Nanobody substitutions at the surface of integration host factor subunit alpha

The nanobody covers a largely hydrophobic, helical surface of integration host factor subunit alpha from Thermodesulfobacteriota, along with neighboring loops and a strand. All structures are computed, and every change in binding described here comes from prediction rather than measurement.

Target: MRPKTFTKRELARRLHERFGFSERSMYRLVEVLLEEIKTALERGEEVKIVHFGSFRVHYRKPRRGVNPRTGEPMIIPGAKTVLFRAAPTLKASLHAQE

Starting nanobody: QVQLQESGGGLVQAGGSLRLSCAVSGSSFLSLIEGWYRQAPGKQREFVASIDIFGDTRYRDSVKGRFTISRDNAKNTVYLQMNSLKPEDTAVYYCNAFAIASGLPFYIYDYWGQGTQVTVSS

Modelled complex:
Amino acid sequence: MRPKTFTKRELARRLHERFGFSERSMYRLVEVLLEEIKTALERGEEVKIVHFGSFRVHYRKPRRGVNPRTGEPMIIPGAKTVLFRAAPTLKASLHAQE
Amino acid sequence: QVQLQESGGGLVQAGGSLRLSCAVSGSSFLSLIEGWYRQAPGKQREFVASIDIFGDTRYRDSVKGRFTISRDNAKNTVYLQMNSLKPEDTAVYYCNAFAIASGLPFYIYDYWGQGTQVTVSS
């Protein structure tokens, strides 16, 4: 059985229920929000959502490794990643369900 | 820090008009949805009007045709023009904004004003 996934469409539906604008408009609004977050992260800015958490860009350094197909040494190139850190209030609300 | 402040409330006779203003103070922000809510004593807060980032508007049925929400982006101000006021419109009116405040860090928050009293006498 596949786990349930909360999607952009489900979020738009809930925003429609809360604010009364069409689901189509709320889907577009969600896309505007995500584009603003993406643009901020591309500039290296931290994105903080109060009472929810934060997103930040993390740089993983290049490192030595081995080629899993050949066993020979290789350099694993560095990469940017995005890390999420839950706010204390979010962590507390998750524990309240126990 | 973003703050919302309502003004323009007061006492008016039935059939009269008022214009409420909601001024936003603070640094750069992008409002996704702004709205007006009201609460009469002993009642739950209720929706009055809203405007989204695309300019689409919605109204509570009982105020359609009498109230108009609008936004002046240059002044960072949302207005509620209230015409043909009735005693049942008496309430504290709150402005609300769901908005992104730009900066470092980047904040997304649901903002509320402190309210302005509107009283409509018979």

Numbering is sequential along each chain, not by antibody convention. Each variant modifies the incumbent, the best design so far, and is compared with it. Substitutions are always in the nanobody.

1. Phenylalanine in place of Tyr107 and glycine in place of Asp110, both in CDR3, are predicted to diminish binding. Tyr107 lies against target Lys48 and Val50, whereas Asp110 has no lasting contact. The variant cannot be placed reliably, so the cause is unclear.

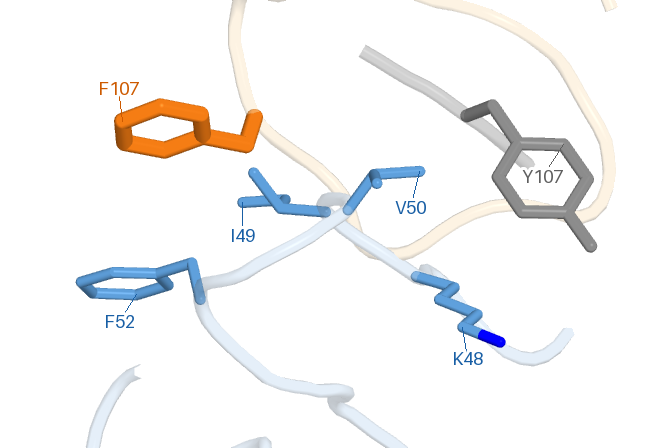
Phenylalanine in place of Tyr107, overlaid on the incumbent's pose near target Lys48 and Val50, with the old side chain gray, the new orange and target residues blue. These views use one predicted model apiece and draw its polar contacts as dashes; a bond that most other predictions lack is treated as absent in the text.

2. With tyrosine in place of Phe54 (CDR2) and asparagine in place of Leu104 (CDR3), predicted binding is reduced. Phe54 rests on target Arg28, Leu29 and Val32, and Leu104 on target Glu45. Both substitutions add polarity where nonpolar side chains pack, a possible cost, though no dependable pose emerges.

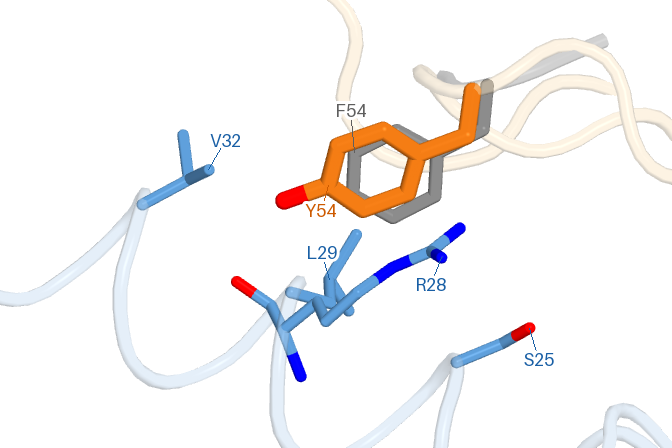
Tyrosine in place of Phe54, near target Arg28, Leu29 and Val32.

3. Isoleucine in place of Leu32 (CDR1) with phenylalanine in place of Tyr107 is disfavored by the calculation. Leu32 meets target Leu29, and branching nearer the backbone might disturb that fit. The pose is uncertain, however, and the change at 107 could equally be responsible.

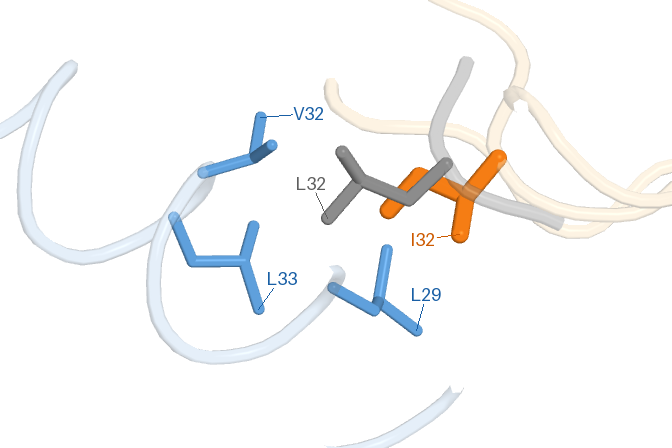
Isoleucine in place of Leu32, near target Leu29, Val32 and Leu33.

4. Leucine in place of Ile100 and asparagine in place of Tyr107, both in CDR3, are predicted to boost binding. Leu100 keeps the contacts with target Leu33 and Glu36, while Asn107 only grazes target Lys48 and Val50. Nanobody Leu104 and Phe106 also lose contacts, so the interface offers no evident explanation. This variant becomes the incumbent.

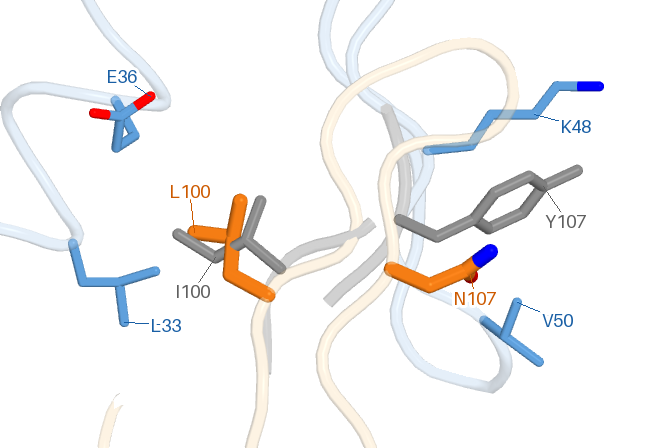
Leucine in place of Ile100 and asparagine in place of Tyr107, with target Leu33, Glu36, Lys48 and Val50.

5. For asparagine in place of Phe98 and arginine in place of Tyr109, both in CDR3, the predicted effect is strongly negative. Phe98 packs against target Phe19, while Tyr109 merely brushes target Val50 and His51. Losing the aromatic pairing is a plausible cause, but the variant's placement is unresolved.

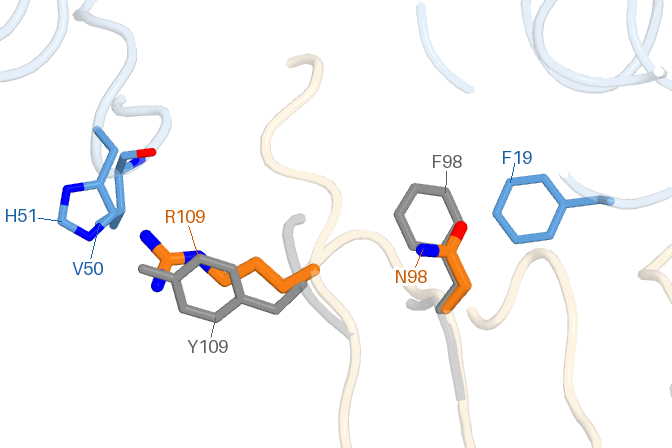
Asparagine in place of Phe98 and arginine in place of Tyr109, overlaid on the incumbent's pose near target Phe19, Val50 and His51.

6. Lysine in place of Leu30 and threonine in place of Ile33, both in CDR1, are predicted to diminish binding sharply. Leu30 only skims target Val32 and Glu36, but Ile33 nestles among target Phe19, Phe21, Met26 and Leu29. Smaller, more polar threonine probably suits that cluster poorly, although no reliable pose confirms this.

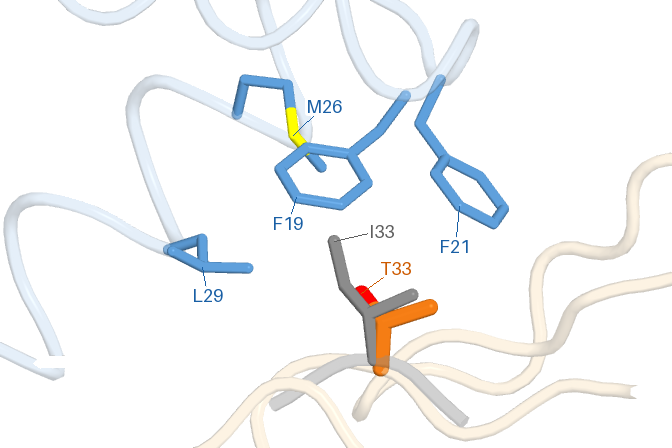
Threonine in place of Ile33, overlaid on the incumbent's pose among target Phe19, Phe21, Met26 and Leu29.

7. With isoleucine in place of Leu32 and glutamate in place of Arg58 (CDR2), predicted binding is greatly reduced. Leu32 touches target Leu29; Arg58 hydrogen-bonds to the target backbone at Phe19 and Gly20 and lies against Phe21. Glutamate cannot donate such bonds, which may matter, but the variant's pose is undetermined.

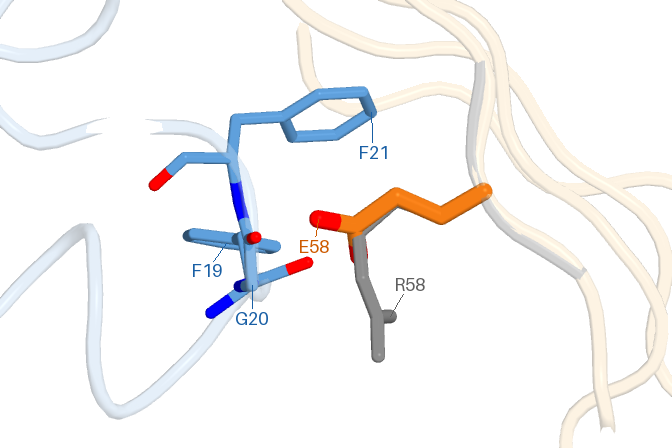
Glutamate in place of Arg58, overlaid on the incumbent's pose beside target Phe19, Gly20 and Phe21.

8. Tyrosine in place of both Ser50 (CDR2) and Leu100 is strongly disfavored by the calculation. Ser50 abuts target Phe21, and Leu100 meets target Leu33 and Glu36. Either ring could crowd its site, though no trustworthy pose is available to show it.

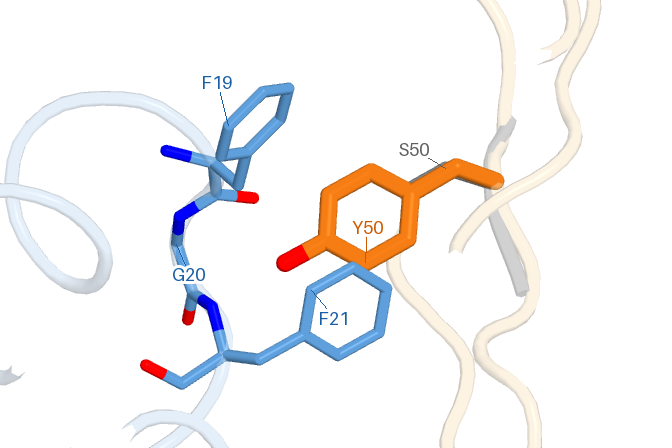
Tyrosine in place of Ser50, overlaid on the incumbent's pose beside target Phe19, Gly20 and Phe21.

9. With threonine in place of Pro105 and leucine in place of Ile108, both in CDR3, predicted binding is improved. Thr105 retains proline's contact with target Lys48 and adds Val50, while Leu108 loosens against target Leu33. Nanobody Phe106 trades target Glu36 for Ala40. Removing proline may let the loop settle along the strand, though neither substitution is tested alone. Both are carried forward.

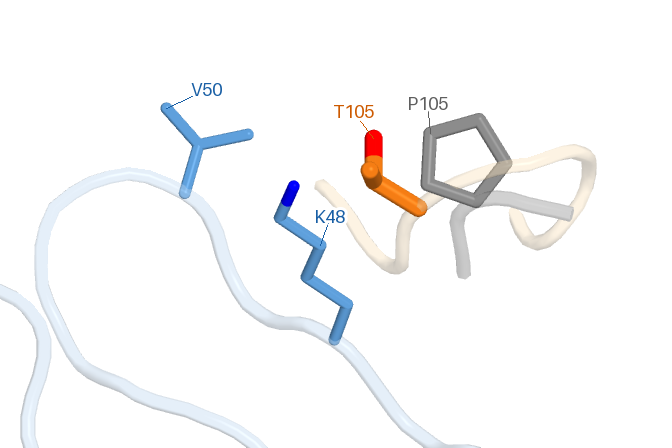
Threonine in place of Pro105, beside target Lys48 and Val50.

10. Tyrosine in place of Leu32 and threonine in place of Asn107 are predicted to diminish binding substantially. Tyr32 reaches beyond target Leu29 to Val32 and Leu33, and Thr107 grazes target Lys48 and Val50, where asparagine had no steady hold. However, nanobody Asp56 loses its hydrogen bond to target Ser25, and nanobody Leu100 and Thr105 each lose a contact. The larger ring may displace the surrounding interface.

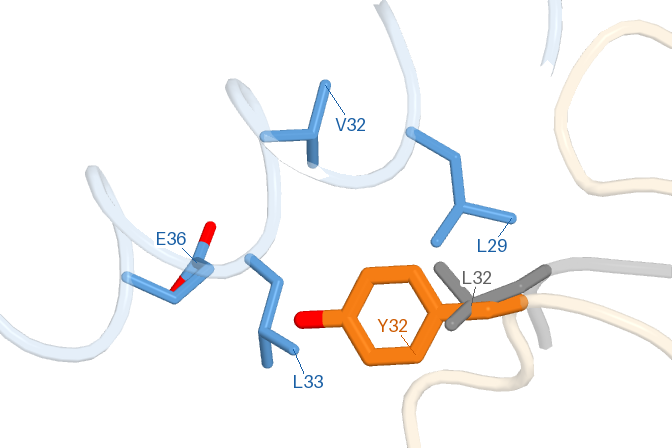
Tyrosine in place of Leu32, near target Leu29, Val32 and Leu33.

11. For leucine in place of Asp52 (CDR2) and arginine in place of Ser102 (CDR3), the predicted effect is positive. Leu52 replaces a charge beside target Phe21 with a nonpolar group that also reaches Met26. Arg102 forms a salt bridge with target Glu36, where serine had no stable partner. Either could outweigh nanobody Ile33 losing target Met26 and Leu29. This variant is the new incumbent.

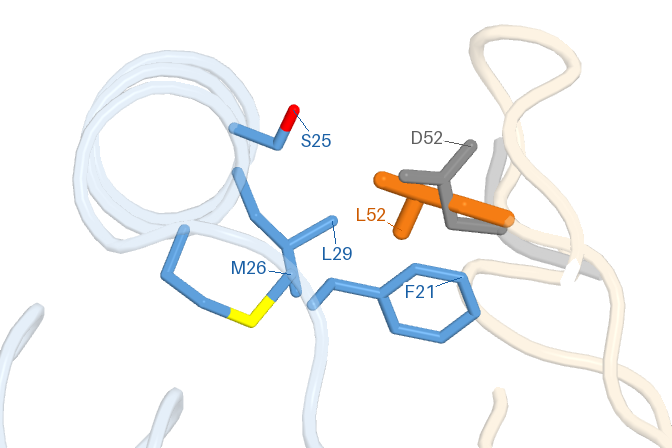
Leucine in place of Asp52, near target Phe21 and Met26.

12. Isoleucine in place of Leu100 with leucine in place of Phe106 (CDR3) is disfavored by the calculation. Ile100 adds target Leu33 to its Glu36 contact. Leu106 keeps target Glu36, Ala40 and Val47 and gains a backbone hydrogen bond to Glu46, but loses Ile37, suggesting that it underfills the ring's site. Nanobody Ile33 and Phe98 also leave target Phe21 and Phe19, respectively.

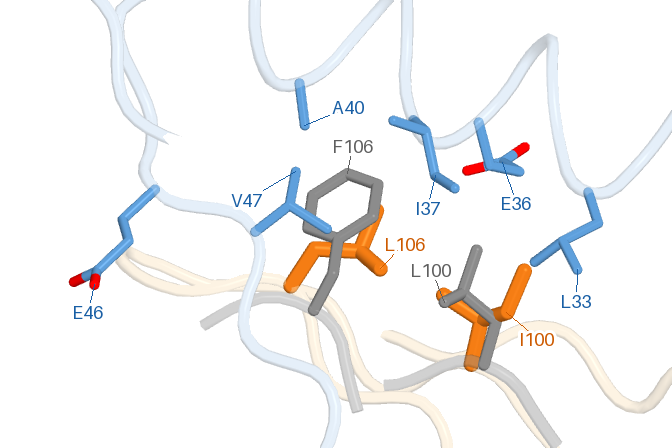
Leucine in place of Phe106 and isoleucine in place of Leu100, with the incumbent overlaid on the new pose near target Leu33, Glu36, Ile37 and Val47.

13. With tyrosine in place of Leu32 and isoleucine in place of Ser50, predicted binding is much reduced. Tyr32 adds target Val32 to Leu29 and Leu33, and Ile50 adds target Phe19 to Phe21. Yet nanobody Phe98 and Ile33 lose their respective contacts with those phenylalanines, and nanobody Arg102 approaches the like-charged target Arg43. Extra bulk again appears to disrupt existing packing.

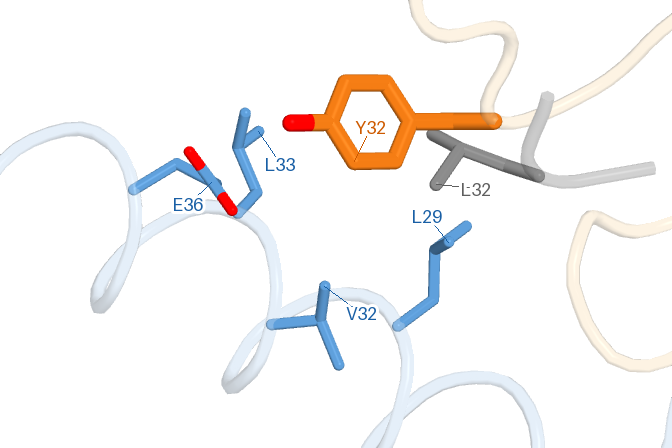
Tyrosine in place of Leu32, beside target Leu29, Val32, Leu33 and Glu36.

14. Arginine in place of Leu30 and isoleucine in place of Leu100 are predicted to diminish binding. Both positions stay against target Glu36, with Arg30 adding a salt bridge. Nanobody Arg102 gains one with target Glu45 but nears target Arg43, while contacts with target Phe19, Phe21 and Lys48 are lost. The new ion pairs apparently fail to compensate.

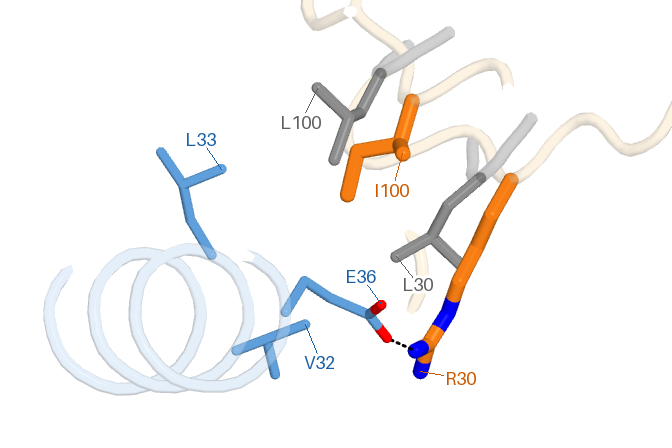
Arginine in place of Leu30 and isoleucine in place of Leu100, near target Val32, Leu33 and Glu36.

15. For methionine in place of Ile33 and leucine in place of Phe106, the predicted effect is negative. Met33 scarcely reaches target Phe21, whereas isoleucine packs against both Phe19 and Phe21. Leu106 loses target Glu36 and Ile37. CDR3 gains backbone hydrogen bonds to the target, but these seemingly do not offset the poorer hydrophobic fit.

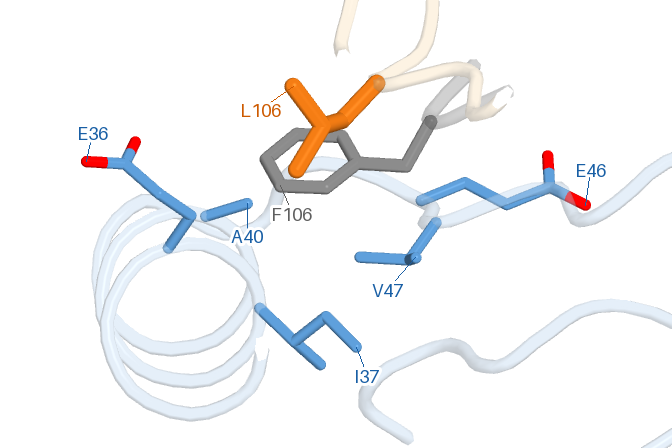
Leucine in place of Phe106, with the incumbent overlaid on the new pose near target Glu36, Ile37, Ala40 and Val47.

16. Tyrosine in place of Phe54 with methionine in place of Leu108 is heavily disfavored by the calculation. Tyr54 keeps target Arg28 and Val32 but loses Leu29, and Met108 makes only glancing contact with target Leu33, where leucine now packs. Nanobody Ile33 and Phe98 again lose target Phe21 and Phe19. Weaker nonpolar packing is the likely cost.

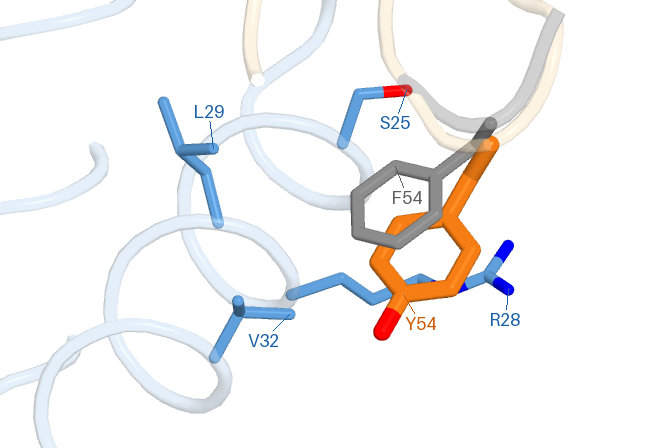
Tyrosine in place of Phe54, beside target Ser25, Arg28, Leu29 and Val32.

Variant 11 is the best design overall, carrying Leu52, Leu100, Arg102, Thr105, Asn107 and Leu108. Its predicted binding is greatly improved over the start, and its interface is modelled with moderate confidence.

Final nanobody: QVQLQESGGGLVQAGGSLRLSCAVSGSSFLSLIEGWYRQAPGKQREFVASILIFGDTRYRDSVKGRFTISRDNAKNTVYLQMNSLKPEDTAVYYCNAFALARGLTFNLYDYWGQGTQVTVSS

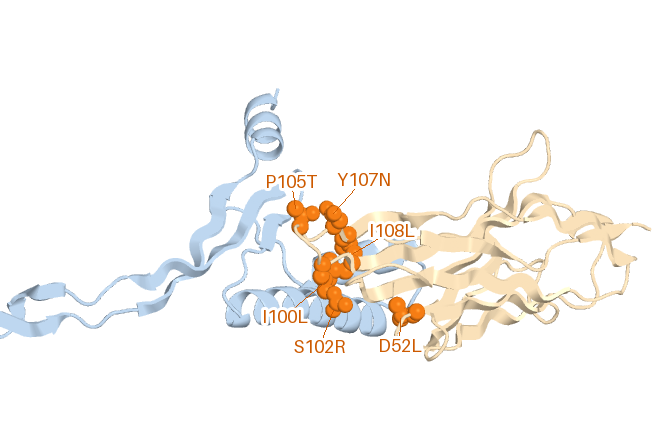
The final complex, with the target pale blue, the nanobody pale orange and side chains that differ from the start as orange spheres.

Because substitutions come in pairs, individual preferences remain inferences. The predictions favor nonpolar cover for target Phe19, Phe21 and Met26, supplied by nanobody Ile33, Leu52 and Phe98. Along the target helix they favor leucine at nanobody positions 32, 100 and 108, and phenylalanine at 54 and 106. Nanobody Phe106 reaches target Ile37 and Val47 and hydrogen-bonds through its backbone to target Lys48, with nanobody Thr105 alongside.

The favored polar contacts join nanobody Arg58 to the target backbone at Phe19 and Gly20, nanobody Asp56 to target Ser25, nanobody Arg102 to target Glu36, and nanobody Asp110 to target Arg18. The predictions argue against extra bulk at nanobody positions 32 and 50, polar replacements at 33, 54 and 98, a smaller side chain at 106, charge reversal at 58, and new contacts gained at the expense of the target's two covered phenylalanines.